# Tuning a minibinder against an anti-sigma factor antagonist

How does a small helical protein cover a greasy surface while satisfying the polar groups around it? This site on the anti-sigma factor antagonist from Nonomuraea fuscirosea mixes leucines, isoleucines, valine and tryptophan with serines, threonines and positively charged arginines.

Target sequence: MDDPEEMVCVVSMSVDGRAWIVQVHGFMDFRHAALLREQVDAVLRGAHVPVLIVDLSTVAFCDSSGLSALVYALRRCRNASTHLILTGVRGTQERWMTITGLSRIFDRRPNVTDALPAAAG

Starting minibinder, 91 residues: MTKEEIKEILKGSDNFGDKLVELAEAFLDEDEEEAEEKFKVIMEAIRENASSKEEKEKAELGADLIEIIAYAKGDEEIGKTLIKRLKKVVN

Modelled complex:
Amino acid sequence: MDDPEEMVCVVSMSVDGRAWIVQVHGFMDFRHAALLREQVDAVLRGAHVPVLIVDLSTVAFCDSSGLSALVYALRRCRNASTHLILTGVRGTQERWMTITGLSRIFDRRPNVTDALPAAAG
Amino acid sequence: MTKEEIKEILKGSDNFGDKLVELAEAFLDEDEEEAEEKFKVIMEAIRENASSKEEKEKAELGADLIEIIAYAKGDEEIGKTLIKRLKKVVN
Repeated sequence: MDDPEEMVCVVSMSVDGRAWIVQVHGFMDFRHAALLREQVDAVLRGAHVPVLIVDLSTVAFCDSSGLSALVYALRRCRNASTHLILTGVRGTQERWMTITGLSRIFDRRPNVTDALPAAAG
Repeated sequence: MTKEEIKEILKGSDNFGDKLVELAEAFLDEDEEEAEEKFKVIMEAIRENASSKEEKEKAELGADLIEIIAYAKGDEEIGKTLIKRLKKVVN
């Protein structure tokens, strides 16, 4: 309870193995931007998957440094031929996307379920 | 561009908008090594040299956009989008 300003990333893989899921909790801000970039690097060094989902639904605060880390993630994903999808964009991360004009550059879905790749038959 | 060159460009209290656009365009063309340190230099110069609260606020938002631009290295779509926005913010 006493540290809502910490950032925690929880990494998992979708059941079918086609998506990495990075859940970001807390403050995605200047104190944590480098840690988020490191987490993205680590995921992309692992098993290649067609989709990386970054779930922002429990992010409490985002500043320009937090948005810069999402831009880094997009660039890294494009270079790795991985499709980046953001979920749960709201609050200050949505505001920063509007300010920067980047709202339409990110593929955004309401939640992780909606972002998962279609099941193979 | 070096941290010292950034300080020299931002010296003085005028034309911060034009100066920030110049820096942003240079960042698209160069390796962004030390991007975080360069961002700190930009913010420090704004705080030391901006002549009014309004100019400081615009310049700080512009510097925030430059930080984001530094992480768009190699992505023309993102870079062009951010440069367009920066020009609107500082004018």

All structures and binding outcomes here are computed, and none has been tested experimentally. The binder meets the site mainly through helices 4 and 5. Mutations are always in the binder, and each round is compared with the current lead, initially the starting design.

## Round 1: Leu65→Lys + Glu77→Phe

Q: What if helix 4 gains a charge and helix 5 loses one?

A: The variant is predicted to bind far more weakly, with no reliable placement on the target. In the lead, Leu65 rests on target Thr100, while Glu77 forms a salt bridge with target Arg78. Burying lysine or losing that bridge could each be costly.

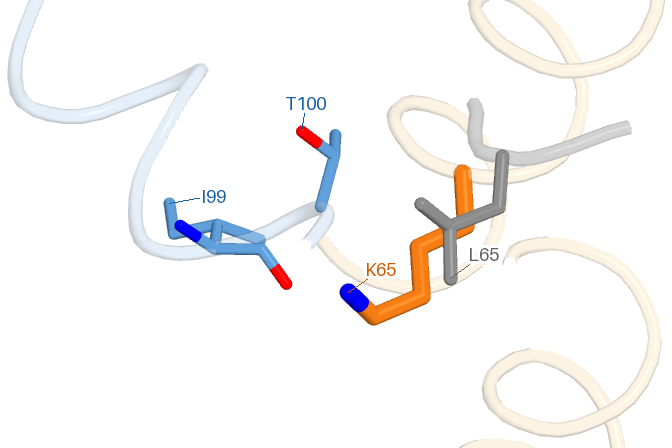
Leu65→Lys laid onto the earlier pose near target Ile99 and Thr100, with the old side chain gray, the new orange and target residues blue. Only one of the repeated predictions is pictured each time, with dashes for its possible hydrogen bonds; only those that persist from model to model count as bonds in the text.

## Round 2: Tyr71→Phe + Glu77→Lys

Q: How does removing a helix 4 hydroxyl combine with reversing a helix 5 charge?

A: The predicted effect is strongly negative, and the binding arrangement becomes uncertain. Phenylalanine cannot make Tyr71's side-chain hydrogen bond to target Arg37, and lysine may repel target Arg78, which Glu77 attracts.

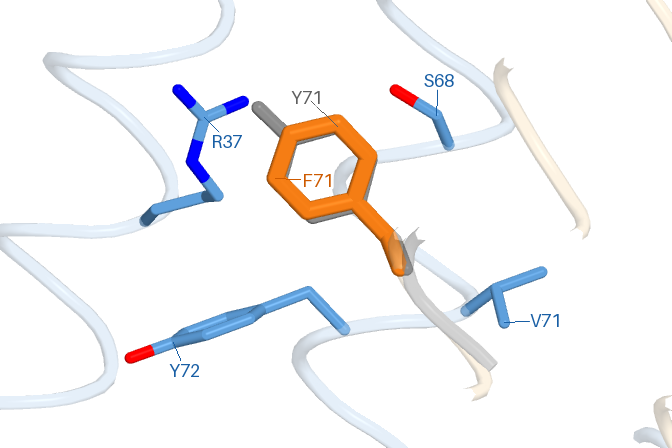
Tyr71→Phe with target Arg37, Ser68, Val71 and Tyr72.

## Round 3: Leu65→Asn + Ile78→Val

Q: What comes of a polar amide on helix 4 and a shorter branch on helix 5?

A: Much weaker binding is predicted, without a dependable model of the complex. Asparagine replaces the greasy contact with target Thr100, and valine may underfill Ile78's place against target Val71, Leu74 and Ile105.

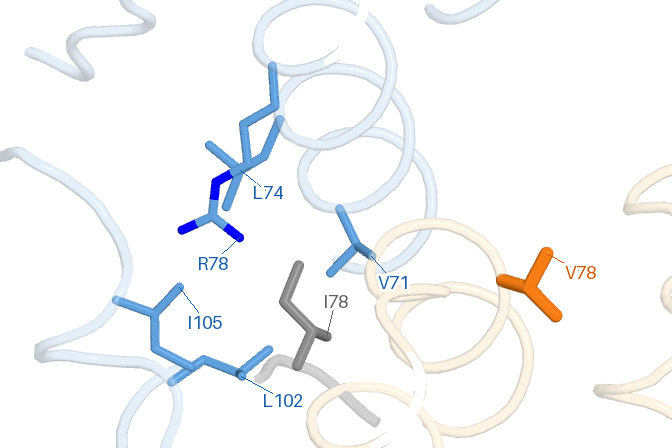
Ile78→Val laid onto the earlier pose near target Val71, Leu74 and Ile105.

## Round 4: Ile68→Val + Ala72→Gly

Q: What happens when neighboring turns of helix 4 each lose a carbon?

A: The design is predicted to bind far more weakly. Val68 still meets target Leu67, Ser68 and Val71, and position 72 still only grazes the surface, but binder Glu36 loses its salt bridge to target Arg37. Looser packing or glycine's poor helix preference might contribute.

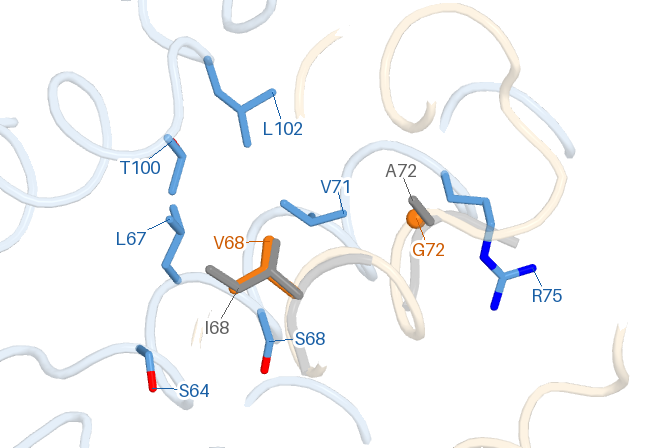
Ile68→Val + Ala72→Gly near target Leu67, Ser68, Val71 and Arg75.

## Round 5: Leu82→Tyr + Arg85→Leu

Q: How does helix 5 respond to a ring and one charge fewer?

A: The predicted effect is sharply negative, leaving no trustworthy binding geometry. Tyrosine may crowd the space Leu82 occupies against target Thr100 and Leu102. Leucine also cannot replace Arg85's hydrogen bond to the backbone of target Ile99.

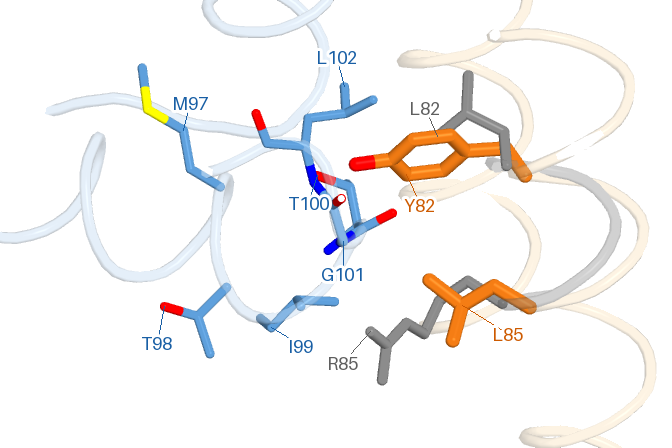
Leu82→Tyr + Arg85→Leu laid onto the earlier pose near target Ile99, Thr100 and Leu102.

## Round 6: Asp75→Glu + Arg85→Leu

Q: What if that leucine accompanies a longer acid in the loop before helix 5?

A: Predicted binding is much weaker, and the binder shifts. Position 75 trades its salt bridge with target Arg78 for one with target Arg104. Leu85 touches target Trp96 and Ile99 without the backbone hydrogen bond. Binder Asp64 gains bonds to target Ser65, but both it and Leu61 leave Trp96, and the Glu36 bridge breaks. The new contacts apparently fail to compensate.

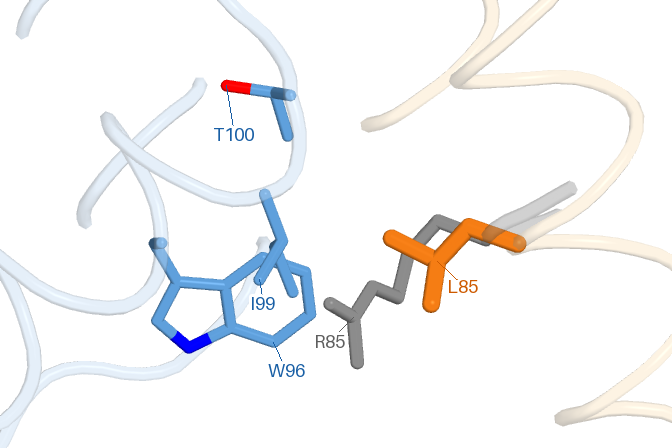
Arg85→Leu, with the old binder laid onto the new pose, near target Trp96, Ile99 and Thr100.

## Round 7: Tyr71→Phe + Thr81→Val

Q: What follows from removing a hydroxyl from each main helix?

A: Predicted binding is essentially unchanged, so the lead stays. Phe71 loses the hydrogen bond to target Arg37 but still lies against it and target Ser68 and Tyr72. Val81, shaped like threonine, keeps target Gly101, Leu102 and Ile105. Both hydroxyls seem dispensable, which casts suspicion on Lys77 in round 2.

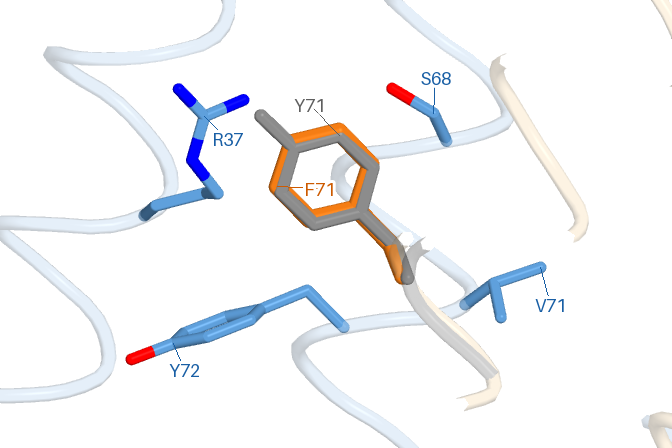
Tyr71→Phe beside target Arg37, Ser68 and Tyr72.

## Round 8: Tyr71→His + Leu82→Glu

Q: How do a smaller ring on helix 4 and an acid on helix 5 fare?

A: This pair is predicted to bind far more weakly, and its placement is unresolved. Histidine offers target Tyr72 less surface than tyrosine does, while glutamate puts a charge where Leu82 meets target Leu102. Burying that charge is a plausible, unisolated cause.

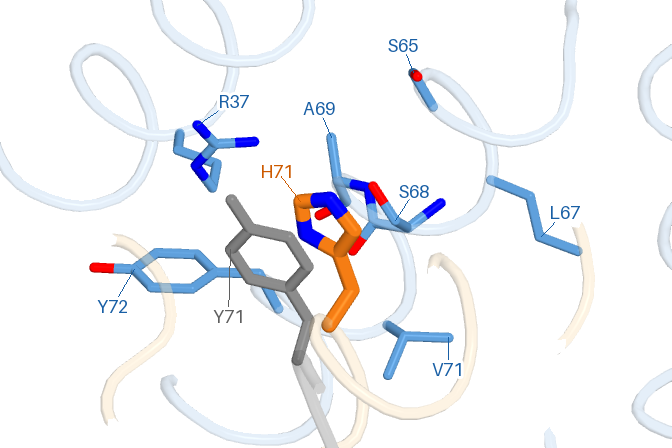
Tyr71→His laid onto the earlier pose near target Arg37, Ser68 and Tyr72.

## Round 9: Leu65→Ile + Thr81→Val

Q: What do branched hydrocarbons do at these positions on helices 4 and 5?

A: The variant is predicted to bind more tightly and becomes the current lead, carrying both mutations forward. Val81 keeps threonine's partners, target Gly101, Leu102 and Ile105, and a methyl plausibly suits this greasy patch. Ile65, however, only brushes target Thr100, where leucine sat firmly. The contacts alone do not explain the gain.

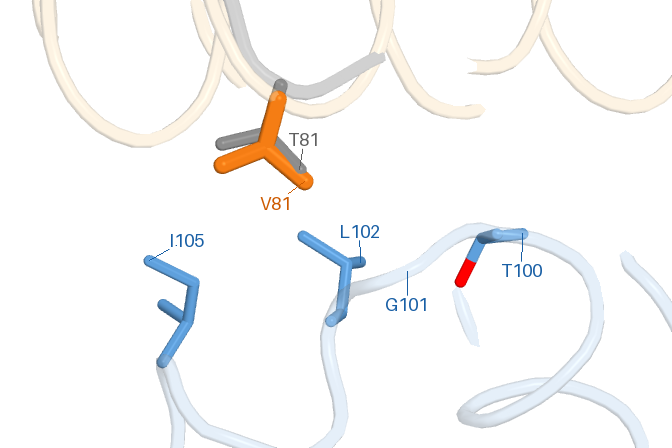
Thr81→Val with target Gly101, Leu102 and Ile105.

## Round 10: Leu61→Ile + Tyr71→Phe

Q: What about another leucine isomer on helix 4, alongside phenylalanine?

A: The predicted effect is negative. Leu61 leans on target Trp96, whereas Ile61 makes no lasting target contact. Phe71 keeps its packing and again gives up the bond to target Arg37. Given round 7, losing the tryptophan contact seems the likelier cost.

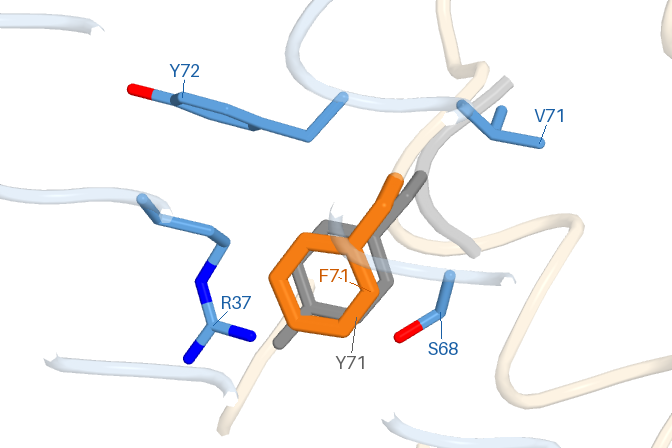
Tyr71→Phe among target Arg37, Ser68, Val71 and Tyr72.

## Round 11: Asp64→Ser + Tyr71→Gln

Q: How does helix 4 take two neutral polar replacements?

A: The predicted effect is neutral, and neither is kept. The binder's new serine preserves aspartate's hydrogen bond to target Ser64 and its contact with Trp96. Gln71 leaves target Arg37 but touches target Ser68, Val71 and Tyr72. Binder Glu36 loses its bridge too, so that bridge appears nonessential here.

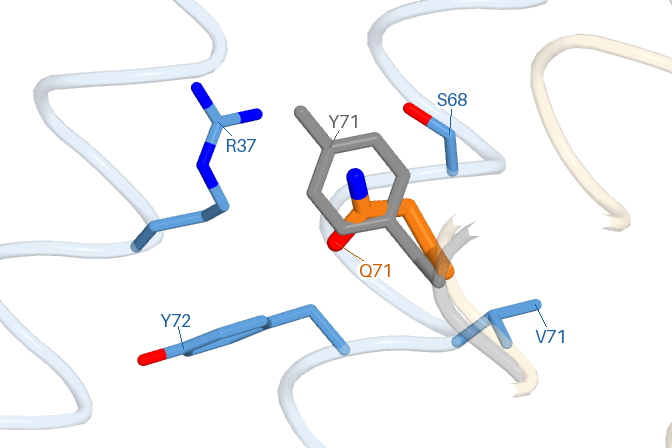
Tyr71→Gln near target Arg37, Ser68, Val71 and Tyr72.

## Round 12: Tyr71→Met + Glu77→Lys

Q: What does a flexible chain on helix 4 do alongside charge reversal on helix 5?

A: Binding is predicted to be far weaker. Met71 keeps target Ser68 and Tyr72, but both it and binder Glu36 lose target Arg37. Lys77 forfeits the bridge to target Arg78 and scarcely reaches Ile105, while binder Lys73 approaches the like-charged target Arg75. Since round 11 tolerates losing Arg37, mismatched charges are the stronger suspect.

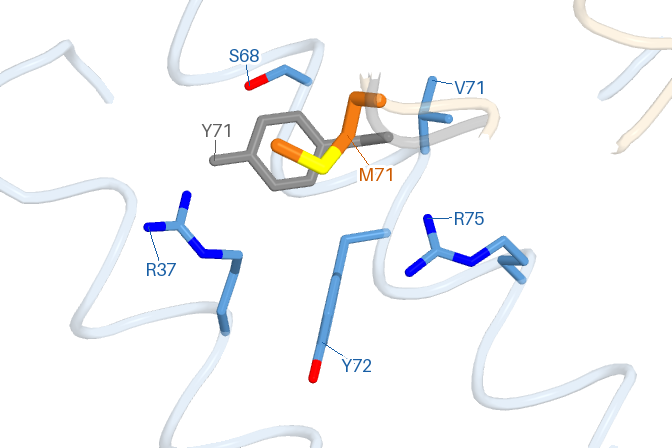
Tyr71→Met near target Arg37, Ser68, Tyr72 and Arg75.

## Round 13: Glu67→Asp + Tyr71→Phe

Q: What happens when helix 4 has a shorter acid as well as phenylalanine?

A: The design is predicted to bind more weakly. Glu67 hydrogen-bonds to target Ser64 and Ser65, which Asp67 only skims. Phe71 keeps its packing, but its hydrogen bond and Glu36's bridge to target Arg37 are both gone. Aspartate probably lacks the reach for the serines.

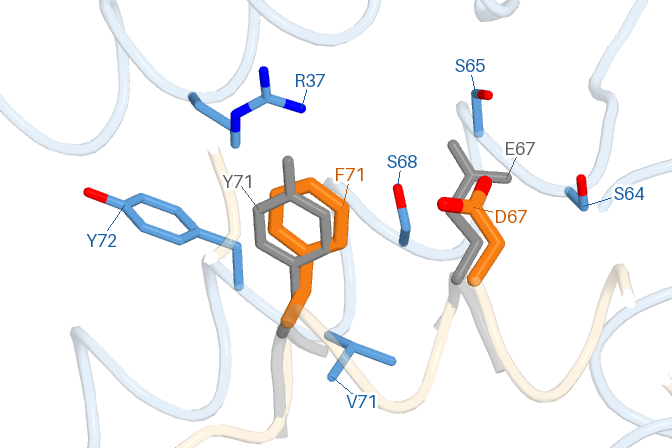
Glu67→Asp + Tyr71→Phe near target Arg37, Ser64, Ser65 and Tyr72.

## Round 14: Asp64→Glu + Glu77→Ser

Q: What if a helix 4 acid lengthens while a helix 5 acid becomes serine?

A: Weaker binding is predicted. Glu64 still touches target Ser64 and Trp96 but loses the hydrogen bond to the serine. Ser77 offers target Arg78 a hydrogen bond in place of a salt bridge and no longer meets Ile105. Either change could contribute.

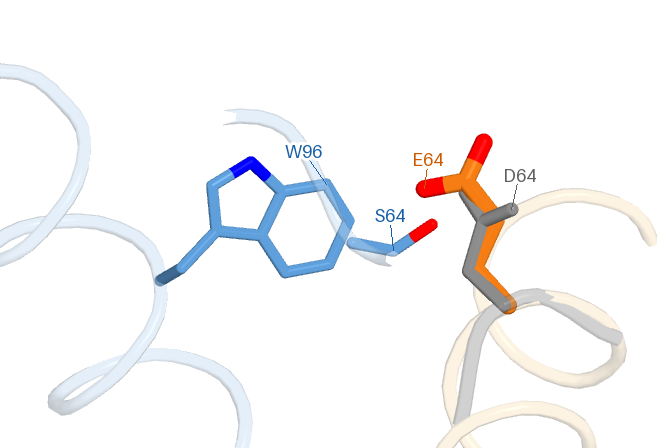
Asp64→Glu with target Ser64 and Trp96.

## Round 15: Glu48→Lys + Tyr71→Phe

Q: How does a charge reversal on helix 3 combine with phenylalanine?

A: Predicted binding stays about level, and the lead stands. Neither residue at position 48 holds a target contact, which may explain the tolerance. Phe71 retains its packing and its hydrogen bond with target Arg75, which involves backbone, losing only the bond to Arg37.

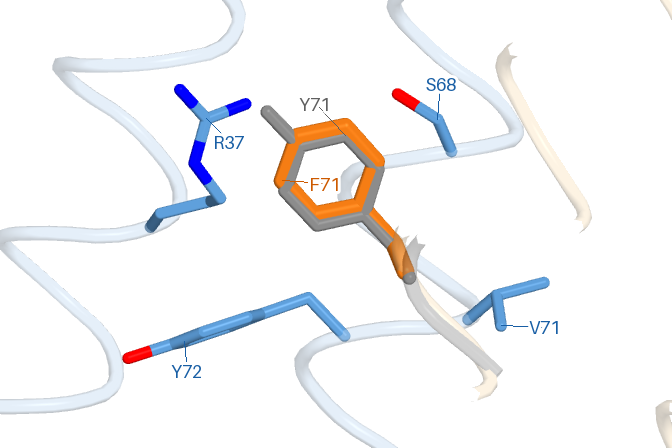
Tyr71→Phe next to target Arg37, Ser68 and Tyr72.

## Round 16: Phe39→His + Tyr71→Phe

Q: What about a more polar ring on helix 3, paired with phenylalanine on helix 4?

A: The predicted effect is positive, and both mutations enter the current lead. Position 39 has no persistent target contact before or after. Phe71 packs as tyrosine does without bonding to target Arg37, and binder Asp64 loses its hydrogen bond to target Ser64. These contacts do not account for the gain. His39 might act indirectly through the fold, but it is never tested alone.

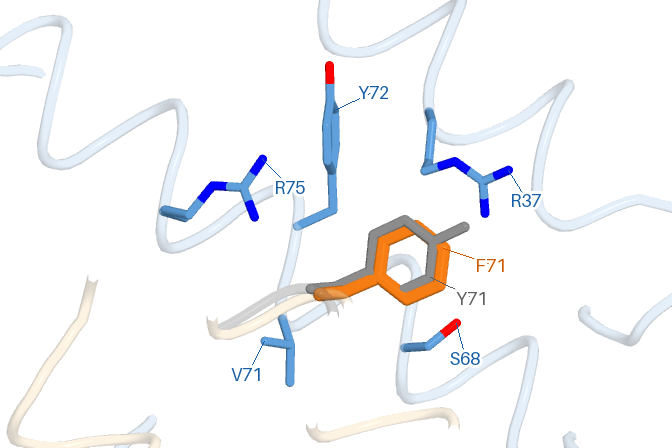
Tyr71→Phe with target Arg37, Ser68, Tyr72 and Arg75.

## What this target wants

The best design carries Phe39→His + Leu65→Ile + Tyr71→Phe + Thr81→Val. It is predicted to bind more tightly than the start, with a confidently modelled interface.

Final sequence: MTKEEIKEILKGSDNFGDKLVELAEAFLDEDEEEAEEKHKVIMEAIRENASSKEEKEKAELGADIIEIIAFAKGDEEIGKVLIKRLKKVVN

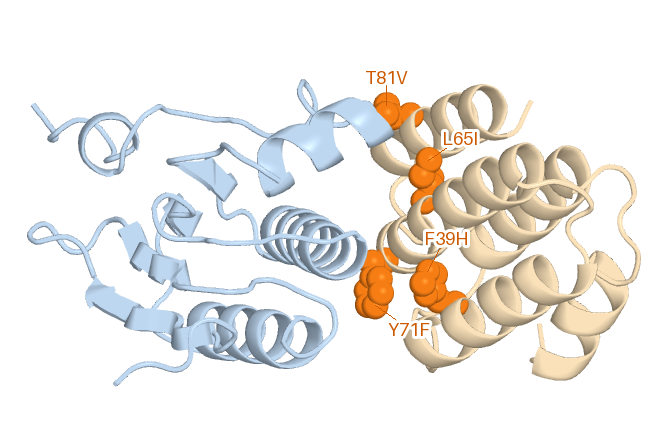
The final complex, with the target pale blue, the binder pale orange and side chains that differ from the start as orange spheres.

With every mutation tested in a pair, individual preferences remain inferences. The predictions favor a fitted hydrophobic center: binder Ile68 and Ile78 around target Val71, Val81 and Leu82 against target Leu102, and Leu61 on target Trp96. Position 65 fares best with a hydrocarbon. Position 71 suits phenylalanine against target Tyr72, though tyrosine and, in one pairing, glutamine also serve.

At the rim, they favor acids facing arginines: binder Asp75 and Glu77 at target Arg78, supported in the final model by Glu32 at target Arg75 and Glu36 at target Arg37. Binder Glu67 supplies the reach to target Ser65, and Arg85 a donor for the backbone of target Ile99.

They argue against shrinking the central isoleucines, putting polar groups at 65 or 82, shortening Glu67, and replacing Arg85 with leucine or Glu77 with a nonacidic residue.